# Side-chain changes in a nanobody designed against a RelE/ParE family toxin

Target, a bacterial type II toxin-antitoxin system RelE/ParE family toxin: MFAVVFTRQAKEDLRRLDKPIAQRVLNKIRWLAENISNITPQPLTGPWQGVYKLRVGPYRVLYTLQTQEQQITILLIRHRSEVYKT

Starting nanobody: QVQLVESGGGSVQAGGSLRLSCVASGDTSSIFSMGWFRQAPGKEREGVAALIPVVDITYYADSVKGRFTVSLDNAKNTVYLQMNSLKPEDTALYYCAATKSYAPNWRSAGEYDYWGQGTQVTVSA

Structure prediction before any mutation:
Amino acid sequence: MFAVVFTRQAKEDLRRLDKPIAQRVLNKIRWLAENISNITPQPLTGPWQGVYKLRVGPYRVLYTLQTQEQQITILLIRHRSEVYKT
Amino acid sequence: QVQLVESGGGSVQAGGSLRLSCVASGDTSSIFSMGWFRQAPGKEREGVAALIPVVDITYYADSVKGRFTVSLDNAKNTVYLQMNSLKPEDTALYYCAATKSYAPNWRSAGEYDYWGQGTQVTVSA
Repeated sequence: MFAVVFTRQAKEDLRRLDKPIAQRVLNKIRWLAENISNITPQPLTGPWQGVYKLRVGPYRVLYTLQTQEQQITILLIRHRSEVYKT
Repeated sequence: QVQLVESGGGSVQAGGSLRLSCVASGDTSSIFSMGWFRQAPGKEREGVAALIPVVDITYYADSVKGRFTVSLDNAKNTVYLQMNSLKPEDTALYYCAATKSYAPNWRSAGEYDYWGQGTQVTVSA
């Protein structure tokens, strides 16, 4: 199972979510950590090379992988309408 | 470096209540996941309850749901385990644990990097 680390911004994003939504996000990140070796991560397009997205309802969890360290780094958690503005 | 110190253990008759405290010190702002574990004599250490402080999300083992409650006092860097309706099978050494990462498998002791020394809870018939 990959280790999961949140950046400071990702922690702030998580704190702003309603608690039930935060629970669903954490559950999906758990699923990601358990299954990342068996799936093809979905990359973002354009200038976001090496960044992947995980869909959780209307939200997107943006993350990077450090495969040699077996680590997932959670960068941002945003509504899908906000993902491409940054 | 994070240090954890448990307190509040003791002896109580079945049906009684105890509140355990876990005081965190050191680099406490980096803690992402916390848990309560227990180990009875001759048994494996088991996860009892867990907390993700930033969102105040809690998890409980089925054996303690409805009887035990985790709470957080951020001002004191203290996590509590309120134990009600205690049973003799709750007798164990109780540990507080923490880590700086998300612990997806909250029941697993291997997810946690920092451990207290434990506080004994004894429930007599």

The site comprised the target's Met1, a strand from Ala3 to Phe6, and helical residues from Lys11 to Ala33. The binder's Phe32 (CDR1) packed against target Phe6, Lys11 and Leu14, while CDR2 lay along Leu14 to Gln23. In CDR3, Tyr102 paired its backbone with target Val4, packed against Val4, Phe6, Leu26, Ile29 and Arg30, and hydrogen-bonded to the Leu26 backbone. Numbering is sequential along each chain, not by an antibody scheme.

All structures and changes in binding described here were computed, not measured. Each round altered the current lead, initially the starting nanobody, and changes were carried forward only where stated.

## CDR1 and CDR2 against the helical face

In round 1, carrying Val54Glu, the binder was predicted to bind about as well as the current lead. Val54 in CDR2 had packed against target Arg15; glutamate added a salt bridge to it and reached Lys11. The binder's Phe32 lost contact with target Leu14, which, with the cost of desolvating the charges, may have offset any gain.

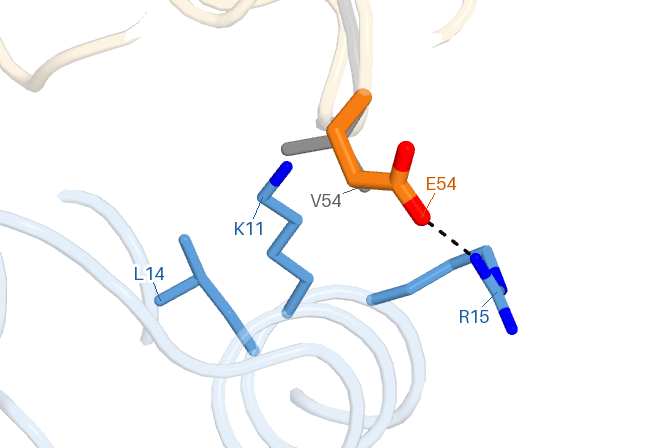
Val54Glu beside target Lys11, Leu14 and Arg15, with the old side chain gray, the new one orange and target residues blue. Only one of the repeated predictions is pictured each time, with dashes for its possible hydrogen bonds; some don't hold up in repeat predictions, and the text doesn't count them.

Benchmarked against the current lead, the Phe32Lys and Val54Ile variant of round 2 ranked far lower for predicted binding. No reliable complex emerged. Lysine replaced an aromatic ring with a positive charge near target Lys11, a plausible penalty, although the two changes were not separated.

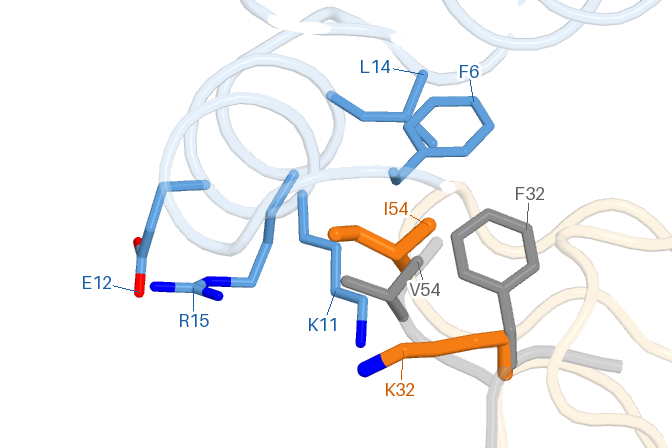
Phe32Lys and Val54Ile overlaid on the earlier pose, near target Phe6, Lys11, Leu14 and Arg15.

With Phe32His and Ile52Val in round 3, the target was expected to be held far more weakly. The binder could not be placed with confidence. Histidine offered a smaller, more polar ring, and valine shortened a CDR2 side chain that had only grazed target Leu26; either could have contributed.

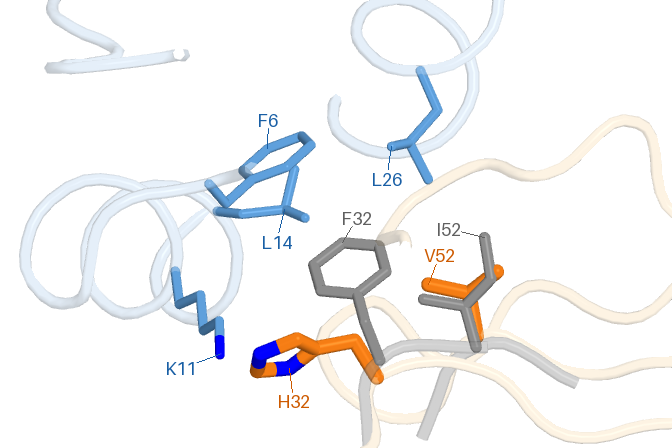
Phe32His and Ile52Val overlaid on the earlier pose, near target Phe6, Lys11, Leu14 and Leu26.

When it came to Phe32Leu alone, in round 4, predicted binding got much worse. Again the pose was uncertain. Since leucine is also hydrophobic, the patch formed by target Phe6, Lys11 and Leu14 seemed to need the size or flat face of the phenyl ring.

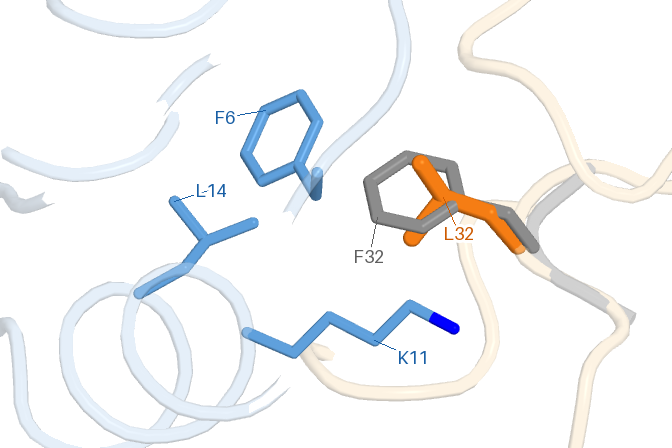
Phe32Leu with target Phe6, Lys11 and Leu14.

## CDR3 at the amino-terminal strand, with CDR2 alongside

According to the model, Val55Thr with Tyr102Phe (round 5) likely diminished binding. Thr55 still packed on target Leu14, and Phe102 kept the backbone pairing and ring contacts. However, removing the hydroxyl cost the hydrogen bond to the target's Leu26 backbone, and binder Tyr59 lost its bond to Gln23. Those losses, or threonine's polarity beside a leucine, could explain the decline.

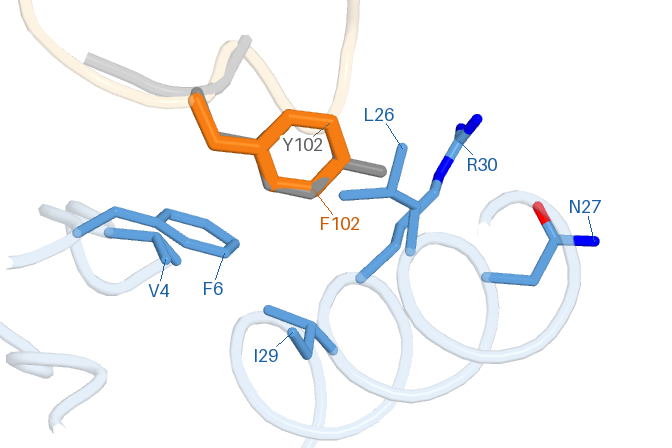
Tyr102Phe among target Val4, Phe6, Leu26, Ile29 and Arg30.

Carrying Tyr102Arg, the binder of round 6 was predicted to be far weaker than the current lead. It found no dependable pose. A flexible cation was probably ill suited to the largely hydrophobic pocket that tyrosine had filled, particularly with target Arg30 at its edge.

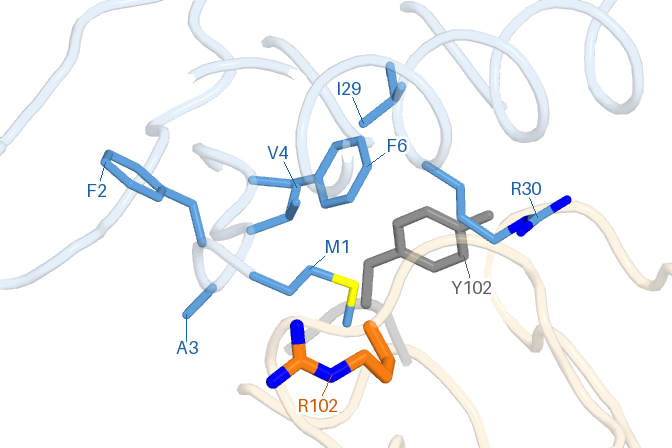
Tyr102Arg near target Val4, Phe6, Ile29 and Arg30.

In round 7, the Val54Gly and Tyr102Val variant ranked far below the current lead for computed binding. Its placement was unresolved. Glycine removed the side chain that had met target Arg15, and valine was presumably too short to span the tyrosine pocket, but their shares could not be assigned.

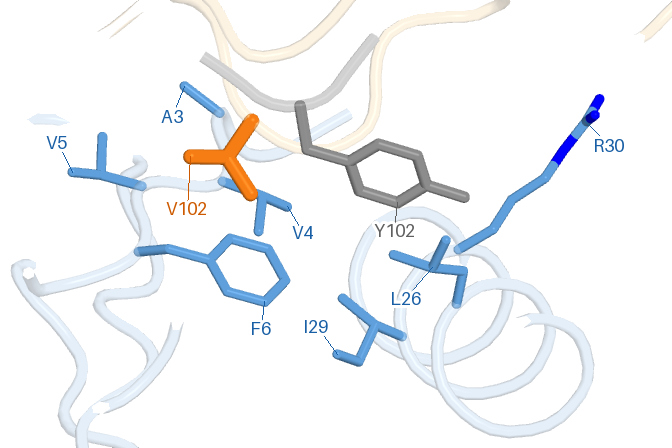
Tyr102Val overlaid on the earlier pose, with target Val4, Phe6, Leu26, Ile29 and Arg30.

Had Pro104Glu (round 8) been adopted, the target would have been held about equally tightly, by prediction. Glutamate kept this CDR3 position's packing on target Met1 and Arg30 and added Val4, but the backbone hydrogen bond to Arg30 disappeared and no salt bridge formed. Gain and loss may have cancelled.

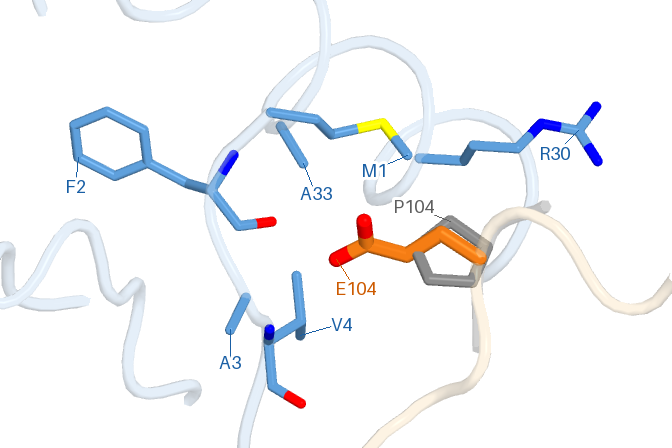
Pro104Glu with target Met1, Val4, Arg30 and Ala33.

## The rim and centre of the site

For Ser29Asp with Tyr59Trp, in round 9, predicted binding improved, and the variant became the current lead. In CDR1, Ser29 had made no steady contact, whereas aspartate brushed target Lys11, whose charge it could complement. In CDR2, tryptophan gave up the hydrogen bond to target Gln23 and scarcely touched it, while binder Ile52 now packed on Leu26. This round alone could not apportion the benefit.

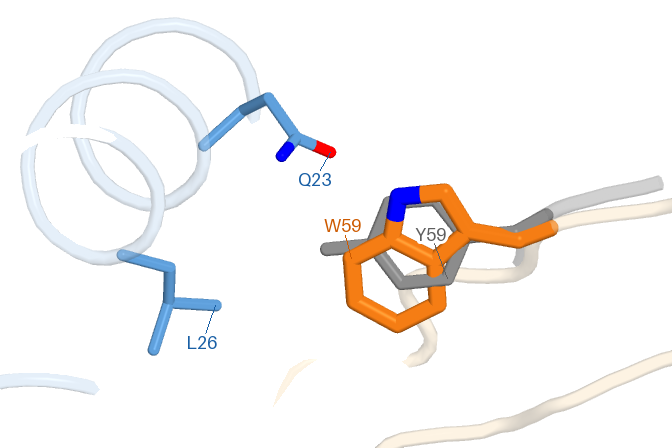
Tyr59Trp beside target Gln23 and Leu26.

The model indicated that Phe32Asn (round 10) likely weakened binding greatly. No credible pose remained. A small polar amide presumably could not replace the ring's packing against target Phe6, Lys11 and Leu14.

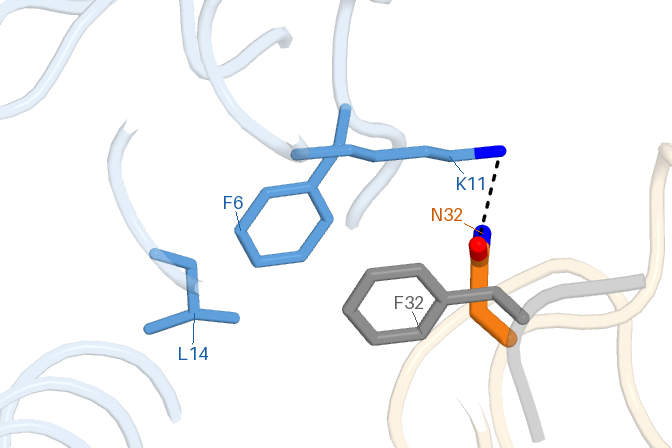
Phe32Asn with target Phe6, Lys11 and Leu14.

Carrying Ser101Arg, the binder of round 11 was predicted to be stronger and became the current lead. Serine in CDR3 had only skimmed target Val4 and Val5, whereas arginine packed on Val5. No salt bridge appeared, so the benefit probably came from its long aliphatic stem lying against the strand.

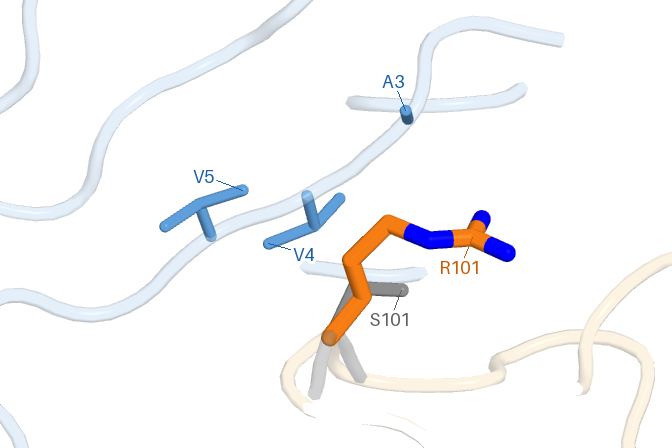
Ser101Arg beside target Ala3, Val4 and Val5.

Against the current lead, the Trp59Tyr reversion of round 12 ranked about equally for predicted binding, and tryptophan stayed. Tyrosine restored the hydrogen bond to target Gln23 and packed against it, without evident benefit. This suggested that Asp29 had mattered more than Trp59 in round 9.

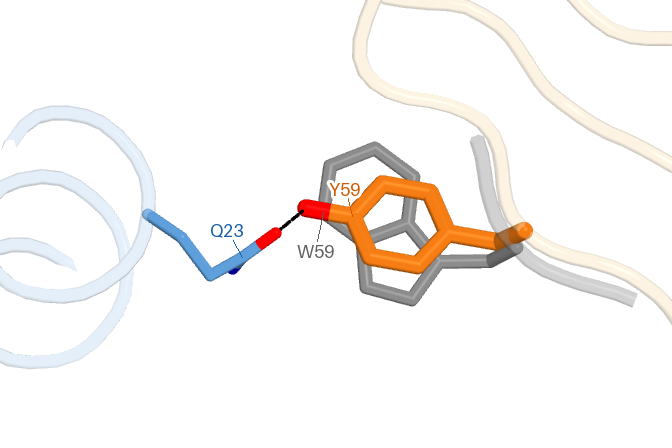
Trp59Tyr beside target Gln23.

With Phe32His alone, in round 13, the target was expected to be held much more weakly. Histidine still packed on target Phe6 and Lys11 but missed Leu14. Losing that contact had been tolerated in round 1, so the ring's polarity and smaller size probably mattered too.

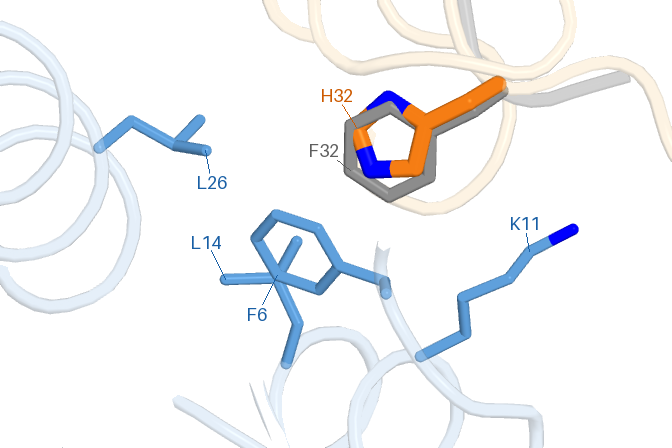
Phe32His with target Phe6, Lys11, Leu14 and Leu26.

As for Trp59His with Asn105Gln (round 14), predicted binding stayed about where it was. Histidine, like tryptophan, hardly met target Gln23. In CDR3, Asn105 had packed on target Met1, whereas glutamine only grazed Met1 and Arg30. Binder Phe32 took over from Ile52 in contacting target Leu26. Both changed positions appeared peripheral.

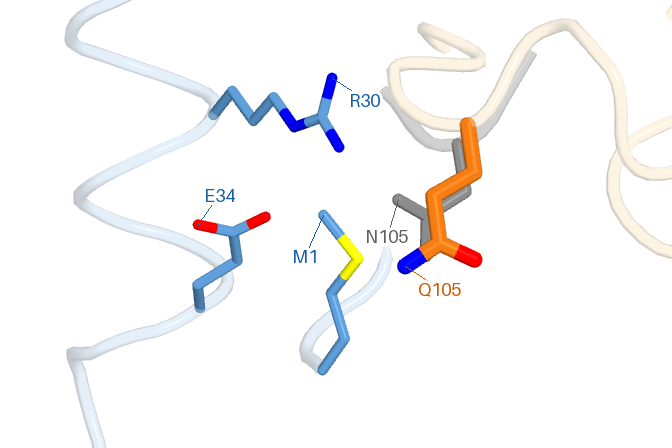
Asn105Gln near target Met1, Arg30 and Glu34.

## The Met1 and Arg15 flanks

By the model's account, Pro104Val (round 15) likely enhanced binding, and this variant became the current lead. Valine kept proline's contacts with target Met1 and Arg30 and added Val4, although binder Asn105 came away from Met1. Glutamate had reached the same residues without gain, so valine's nonpolar character was probably what suited this patch.

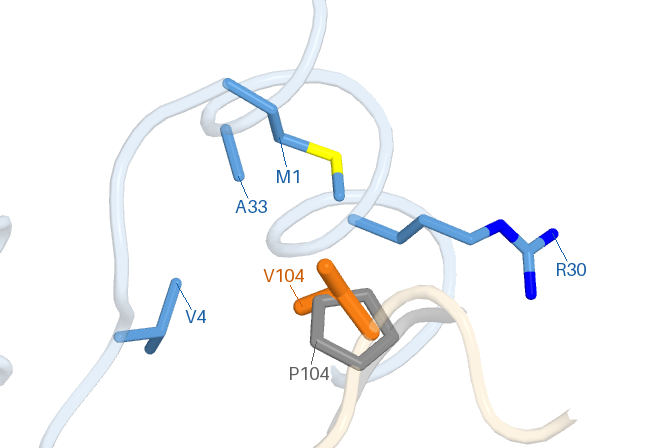
Pro104Val with target Met1, Val4, Arg30 and Ala33.

Carrying Tyr102Val and Val104Glu, the binder of round 16 was predicted to be far weaker than the current lead. Val102 retained the backbone pairing and packing on target Val4 and Phe6, but lost Leu26, Ile29 and the hydroxyl's hydrogen bond. Glu104 left target Val4 and Arg30 and approached the like-charged Glu34. Binder Ile31 also lost a backbone hydrogen bond to target Lys11, and Val55 its contact with Ala22. An underfilled pocket and charge repulsion may both have contributed.

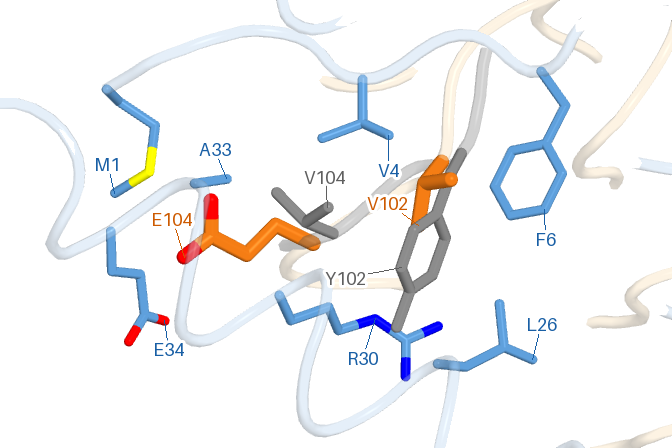
Tyr102Val and Val104Glu with target Met1, Val4, Phe6, Leu26, Arg30 and Glu34.

In round 17, the Val54Ser and Asp56Asn variant ranked level with the current lead for predicted binding. Valine had packed on target Lys11 and Arg15, whereas serine just touched Arg15. Asn56 preserved the backbone hydrogen bond to target Lys19. Binder Asp29 and Ile31 lost their backbone bonds to Lys11, and Val55 left Ala22; the contacts did not explain why these losses cost so little.

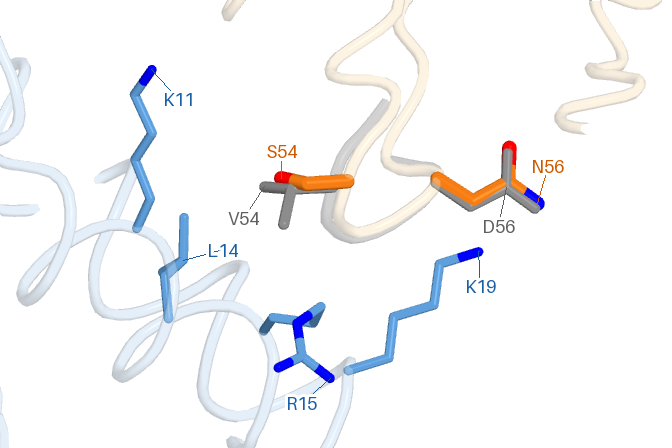
Val54Ser and Asp56Asn near target Lys11, Leu14, Arg15 and Lys19.

## The overall interface

The best design came from round 15 and carried Ser29Asp, Tyr59Trp, Ser101Arg and Pro104Val. It ranked far above the starting nanobody for predicted binding, with a confidently modelled interface.

Final nanobody: QVQLVESGGGSVQAGGSLRLSCVASGDTDSIFSMGWFRQAPGKEREGVAALIPVVDITWYADSVKGRFTVSLDNAKNTVYLQMNSLKPEDTALYYCAATKRYAVNWRSAGEYDYWGQGTQVTVSA

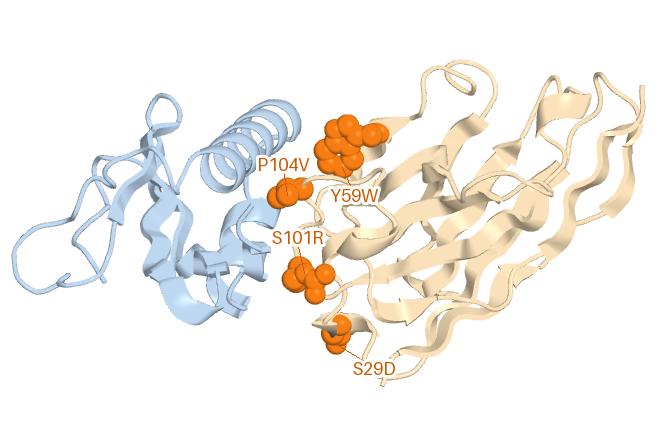
The final complex, with the target pale blue, the binder pale orange and side chains that differ from the start as orange spheres.

The predictions favored two aromatic anchors on the binder: Phe32 against target Phe6, Lys11 and Leu14, and Tyr102 spanning Val4, Phe6, Leu26 and Ile29, with its backbone paired to the strand and its hydroxyl bonded to the Leu26 backbone. Around these, they favored a long side chain at 101 covering target Val5, a compact hydrophobic one at 104 against Met1, Val4 and Arg30, and possibly an acidic one at 29 near Lys11. Binder positions 54, 56, 59 and 105 tolerated some variation, and an added salt bridge or hydrogen bond at 54 or 59 brought no clear gain. The predictions argued against smaller, aliphatic, more polar or charged replacements at either anchor and, less certainly, against an acidic side chain close to target Glu34.